# Reshaping a nanobody against an FMN reductase-like protein

The target was an NADPH-dependent FMN reductase-like domain-containing protein, possibly represented here by a single domain. The nanobody's site lay along its C-terminal helix, with a neighbouring strand and loops.

Target sequence: MSAVLLVHHAPSPRLRRILEALERGLAHPELEGVEVESVPALATTDDHVLRADGYVLLTPANFGYMSGALKHFFDRTYYTCEGAVAGRPFALCVHGDDDTSGAVTSVERITTGWDLRPVAPALHLTGEPGGEDLDAASEIAATVAAHLLG

Starting nanobody: DVQLVESGGGLVQPGGSLRLSCAASGFLLFAYSMSWFRQAPGKEREFIGAITAVEGKTYYAVSEKGRFTISRDNSKNTLYLQMNSLRPEDTAVYYCAAGTTYRDRSDEDTVDYWGQGTLVTVSS

All structures and binding effects described here were computed, and none was measured at the bench. Numbering is sequential along each chain, without an antibody scheme.

Initially, the nanobody's CDR1 loop lay near the target's Glu30 and Ala146, CDR2 reached His28, Asp135 and Glu139, and CDR3 covered Ala120 and Leu123. Each step changed the incumbent, the best design so far. Changed residues always belong to the binder, and their contact partners to the target.

## Step 1: E55L

Glu55 in CDR2 rested against the target's His28. With leucine there, the modelled interface improved, and this variant became the incumbent. Leu55 touched His28, Ser138 and Glu139, although binder Thr100 lost its hydrogen bond to Val119. Removing a negative charge beside an acidic helix probably helped, as did adding nonpolar surface.

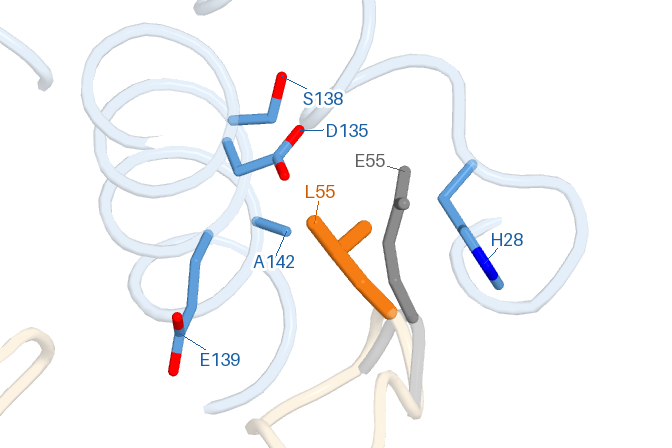
E55L near His28, Ser138 and Glu139, with the old side chain gray, the new one orange and target residues blue. Here and below, any dashes link polar atoms that lie close in one sampled model; a bond that most other predictions lack is treated as absent in the text.

## Step 2: A53K and Y102R

Ala53 hydrogen-bonded through its backbone to Glu139, while Tyr102 touched Ala120, Glu139 and Ile140 and bonded to Thr143. The variant scored far below the incumbent. It could not be placed reliably, so contacts could not explain the loss.

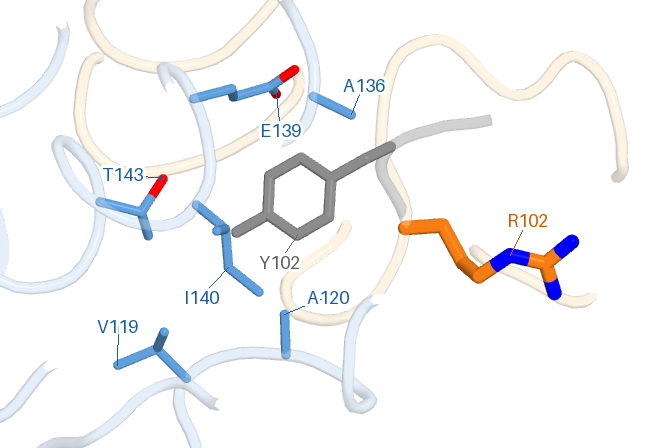
Y102R, overlaid on the earlier design's pose, near target Ala120, Glu139 and Ile140.

## Step 3: K57R and T100V

Lys57 formed a salt bridge with Asp135, and Thr100 lay against Ala120. Computed binding went down. Arg57 kept the bridge and Val100 also reached Val119, while binder Tyr102 left Glu139. These contacts offered no clear explanation.

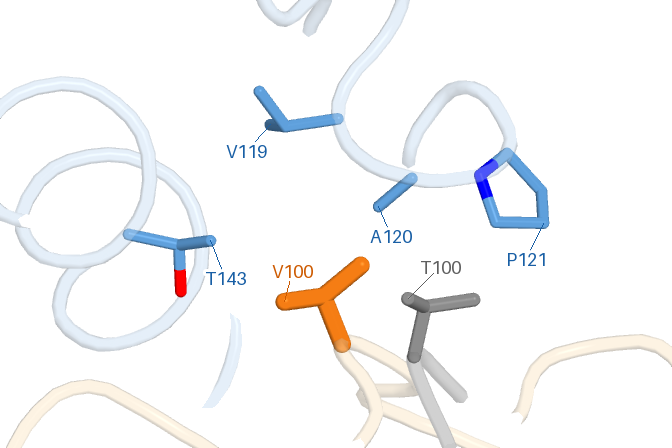
T100V beside target Val119, Ala120 and Pro121.

## Step 4: L55R

Leu55 touched His28, Ser138 and Glu139. Arginine was predicted to be damaging. It traded those contacts for a salt bridge with Asp135, suggesting that nonpolar packing was worth more here than a charge pair, which must compete with water.

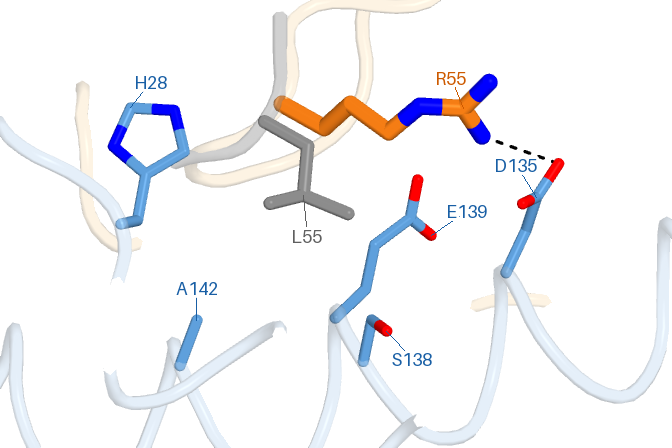
L55R among target His28, Asp135 and Glu139.

## Step 5: F30K and A53H

Phe30 in CDR1 lay against Glu30, Leu31 and Ala146, and Ala53 made its backbone bond to Glu139. The modelled interface deteriorated sharply. Lys30 paired with Glu30, and His53 touched Glu139 and Thr143, but the backbone bond vanished, along with binder Arg105's bridge to Glu139. Lost nonpolar contact and extra bulk against the helix could both have contributed.

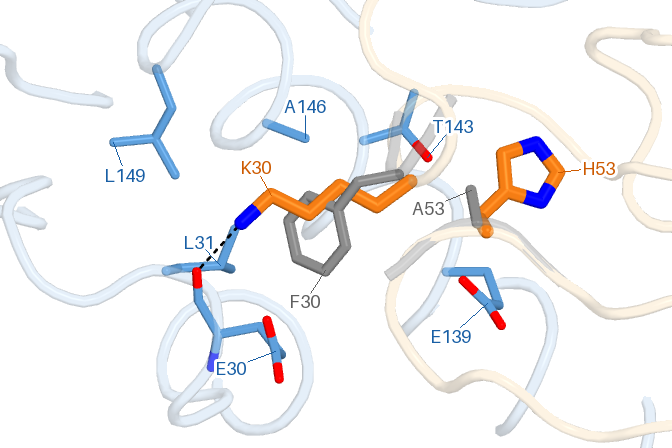
F30K and A53H with target Glu30, Glu139 and Ala146.

## Step 6: F30S and L55Q

Polar residues replaced Phe30, which covered Glu30, Leu31 and Ala146, and Leu55, which met His28, Ser138 and Glu139. Computed binding fell steeply. No trustworthy pose emerged, perhaps because two hydrophobic side chains went at once.

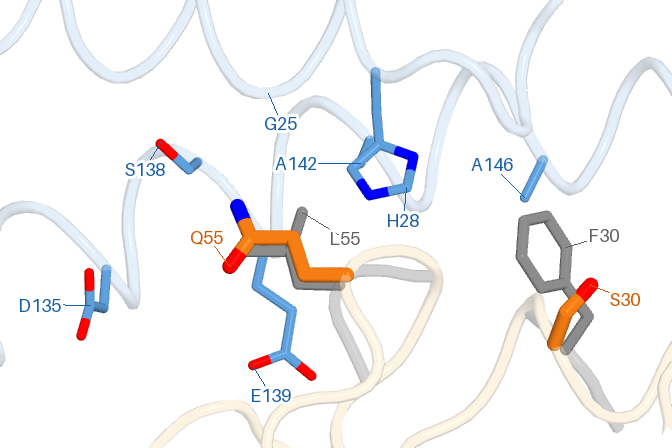
F30S and L55Q with target His28, Glu139 and Ala146.

## Step 7: F30I and T100P

Phe30 still contacted Glu30, Leu31 and Ala146, and Thr100 contacted Ala120. This pair scored above the incumbent and was carried forward. Ile30 only grazed the target and Pro100 stayed on Ala120, but binder Ala31 and Tyr32 now met His147, with Ala31 adding a backbone hydrogen bond. Some contacts were lost, including Leu55's with His28. A smaller residue may have let CDR1 settle, or proline may have stiffened CDR3.

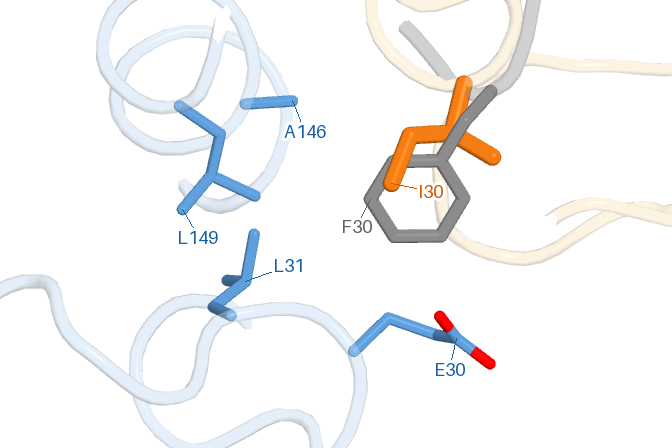
F30I near target Glu30, Ala146 and Leu149.

## Step 8: V54Q

Val54 nestled among His28, Leu31 and Ala142, with its backbone bonded to Glu139. Glutamine was predicted to be severely damaging. The binder's placement became uncertain, but a longer, polar side chain plausibly suited this compact, largely nonpolar patch poorly.

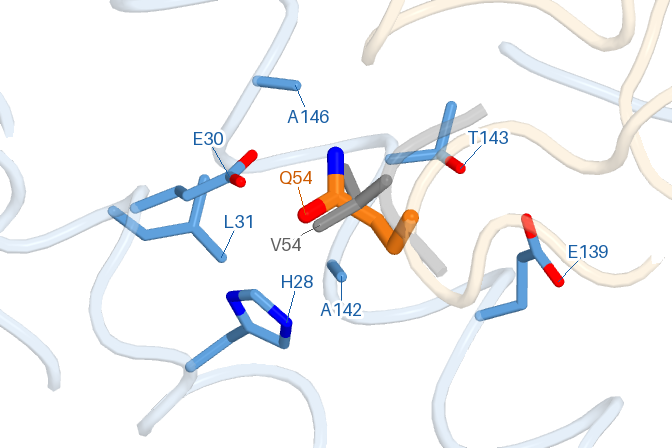
V54Q among target His28, Leu31 and Ala142.

## Step 9: I30K and R103I

Ile30 brushed Glu30, Ala146 and Leu149, while Arg103 formed a salt bridge with Asp133. The variant scored below the incumbent. Lys30 gained a bridge and a hydrogen bond to Glu30, and Ile103 touched Pro121. As in step 5, pairing with Glu30 was apparently insufficient, though lysine was never tested alone.

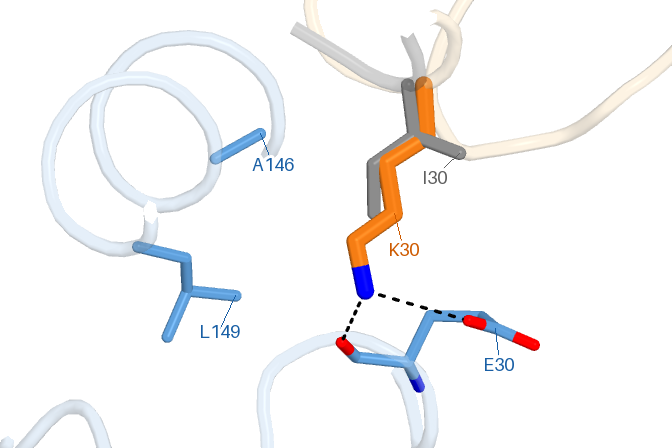
I30K beside target Glu30, Ala146 and Leu149.

## Step 10: T101L

Thr101 in CDR3 leaned on Glu139. With leucine, computed binding went down, even though the side chain also reached Ile140 and Thr143. The contacts left this unexplained, though a small polar residue may have fitted the loop better.

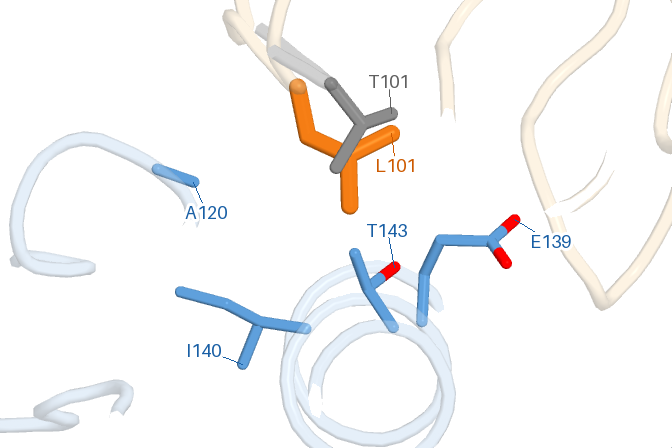
T101L against target Glu139, Ile140 and Thr143.

## Step 11: L55G and P100T

Leu55 now touched Asp135 and Glu139, bonding to the latter through its backbone, and Pro100 sat on Ala120. The modelled interface deteriorated. Thr100 kept that contact, but Gly55 bonded to Glu30 instead. Binder Thr52 and Val54 lost their hydrogen bonds to Glu139, and Ala31 its bond to His147. Both changes added backbone freedom, which may have loosened the loops.

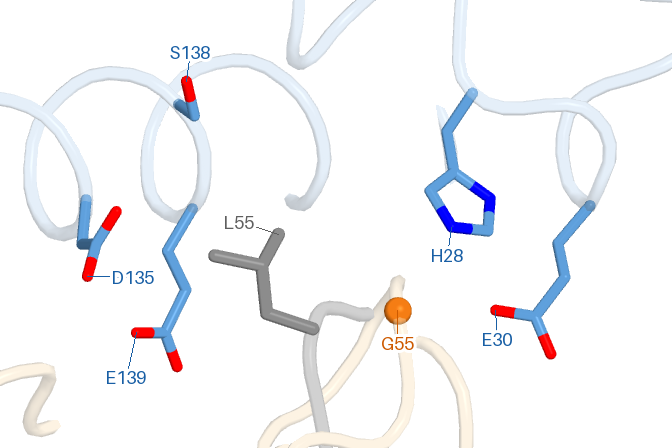
L55G with target Glu30, Asp135 and Glu139.

## Step 12: L29I and Y102M

Leu29 had no consistent target contact, and Tyr102 by now rested on Pro121. The pair was predicted to be advantageous and joined the incumbent. Ile29 likewise lacked a steady partner, Met102 only skimmed Pro121, and binder Pro100 gained contact with Pro121. CDR3 may have seated better, but neither change could be credited separately.

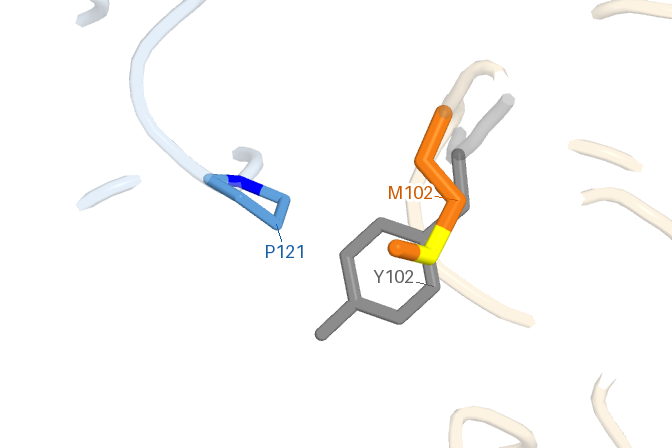
Y102M next to target Pro121.

## Step 13: Y32L and T101E

Tyr32 lay against His147, and Thr101 against Glu139. The changes were predicted to be tolerated, scoring about level, so the incumbent stayed. Leu32 lost touch with the target, and Glu101 put a like charge near Glu139. A new salt bridge from binder Lys57 to Glu132 may have helped offset those costs.

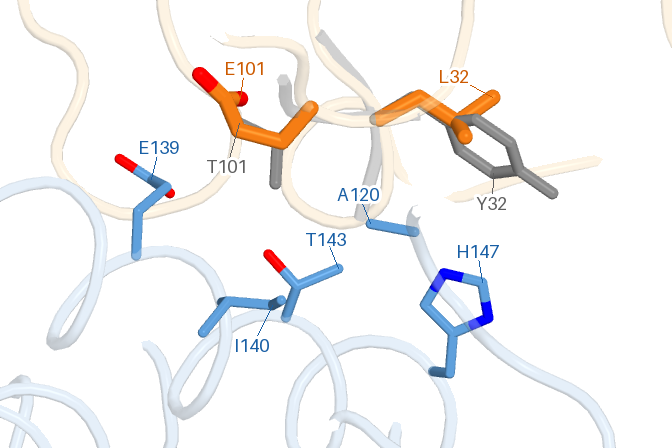
Y32L and T101E with target His147 and Glu139.

## Step 14: T52R and V54I

Thr52 hydrogen-bonded to Glu139, as did the backbone of Val54, whose side chain met His28, Leu31 and Ala142. Computed binding dropped sharply. Arg52 formed a salt bridge with Glu139 and Ile54 kept its neighbours, but binder positions 54 and 55 lost their backbone bonds to Glu139. The added bulk probably displaced CDR2.

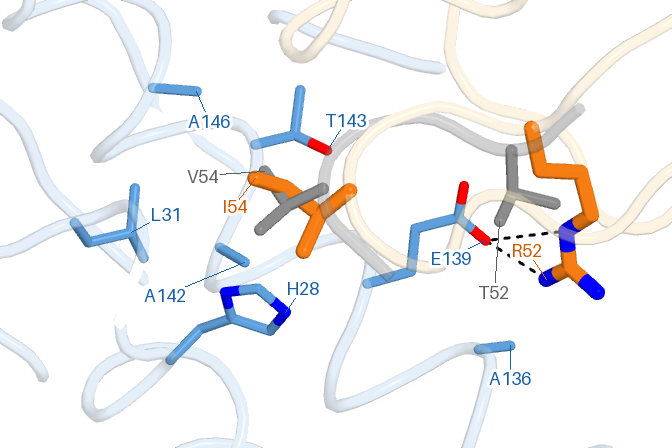
T52R and V54I near target His28, Glu139 and Ala142.

## Step 15: V54I and L55G

Val54 occupied the patch around Ala142, Leu55 touched Asp135 and Glu139, and both backbones bonded to Glu139. This variant scored far below the incumbent. Ile54 additionally reached Ala146, while Gly55 hardly met His28. Both backbone bonds disappeared, along with Thr52's bond to Glu139, and new CDR3 links to that glutamate apparently could not compensate.

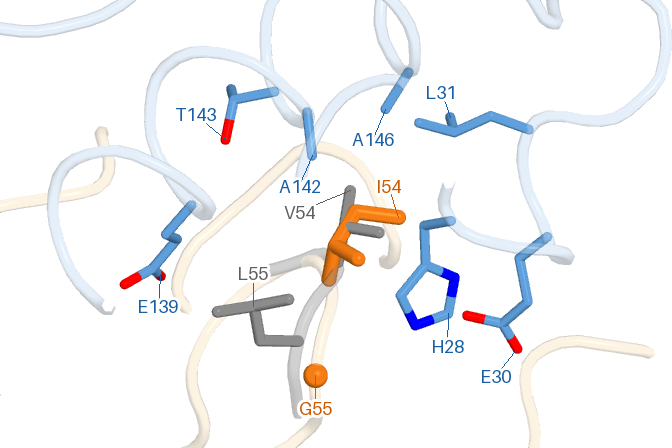
V54I and L55G with target His28, Glu139 and Ala146.

## Step 16: R103N

Arg103 lay against Asp133 in a salt bridge. Asparagine left computed binding essentially unchanged, and the incumbent remained. Asn103 only grazed Leu123, while binder Thr101 gained contact with Thr143. The bridge therefore seemed dispensable.

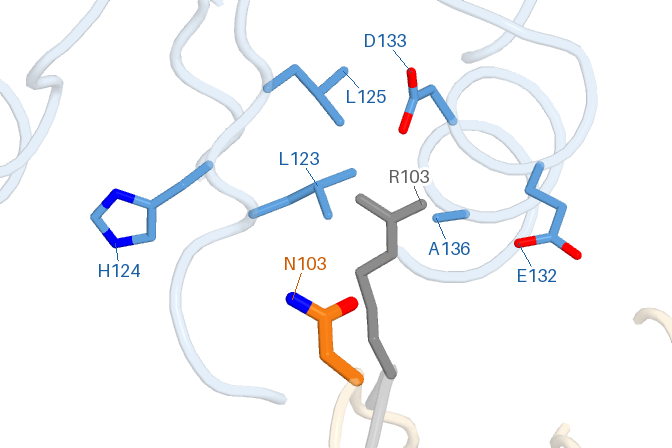
R103N near target Leu123 and Asp133.

## Step 17: Y32K and T52R

Tyr32 contacted His147, and Thr52 bonded to Glu139. Together, the replacements were predicted to be damaging. Lys32 had no stable partner, and binder Ala31 also lost His147. Arg52 bridged to Glu139, but Val54's backbone bond to it disappeared. Disturbing either loop could have caused the decline.

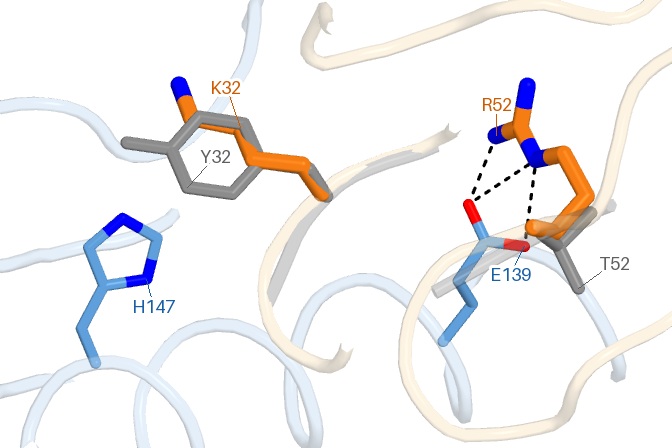
Y32K and T52R with target His147 and Glu139.

## Step 18: V54I

Val54, set among His28, Leu31 and Ala142 and bonded to Glu139, was changed alone. The modelled interface deteriorated greatly. Ile54 retained all those contacts, so they did not reveal the cause. One extra carbon may have overfilled a tight site, which could also account for much of the loss in steps 14 and 15.

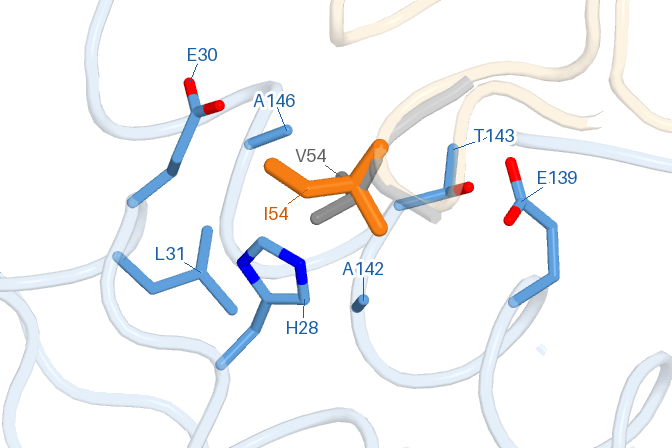
V54I among target His28, Leu31 and Ala142.

## The resulting design

The best design came from step 12 and scored far above the start. It carried L29I, F30I, E55L, T100P and Y102M, and its interface was predicted with confidence.

Final nanobody: DVQLVESGGGLVQPGGSLRLSCAASGFLIIAYSMSWFRQAPGKEREFIGAITAVLGKTYYAVSEKGRFTISRDNSKNTLYLQMNSLRPEDTAVYYCAAGPTMRDRSDEDTVDYWGQGTLVTVSS

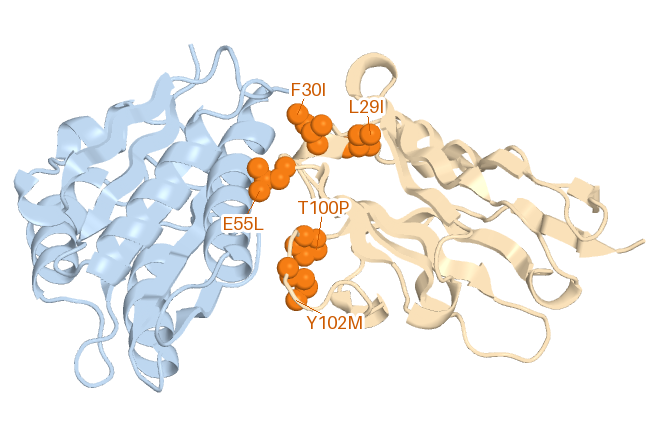
The final complex, with the target pale blue, the binder pale orange and side chains that differ from the start as orange spheres.

## What this target wants

The predictions favored a CDR2 fitted closely around the target's Glu139, with hydrogen bonds from binder Thr52 and the backbones of Val54 and Leu55. Position 54 did best with compact valine against His28, Leu31 and Ala142. Position 55 preferred nonpolar leucine to either charge, while nearby Lys57 paired with Asp135.

On either side, the favored binder placed Ala31 and Tyr32 on His147 and Pro100 on Ala120 and Pro121. It kept a hydrophobic residue at position 30 and preferred threonine to leucine at 101, whereas Arg103 was replaceable.

The predictions argued against enlarging Val54 and, less directly, against bulky residues at binder positions 52 and 53 or glycine at 55. Although the site was acidic, every variant that introduced lysine or arginine scored below its incumbent, suggesting that close fit mattered more than added salt bridges.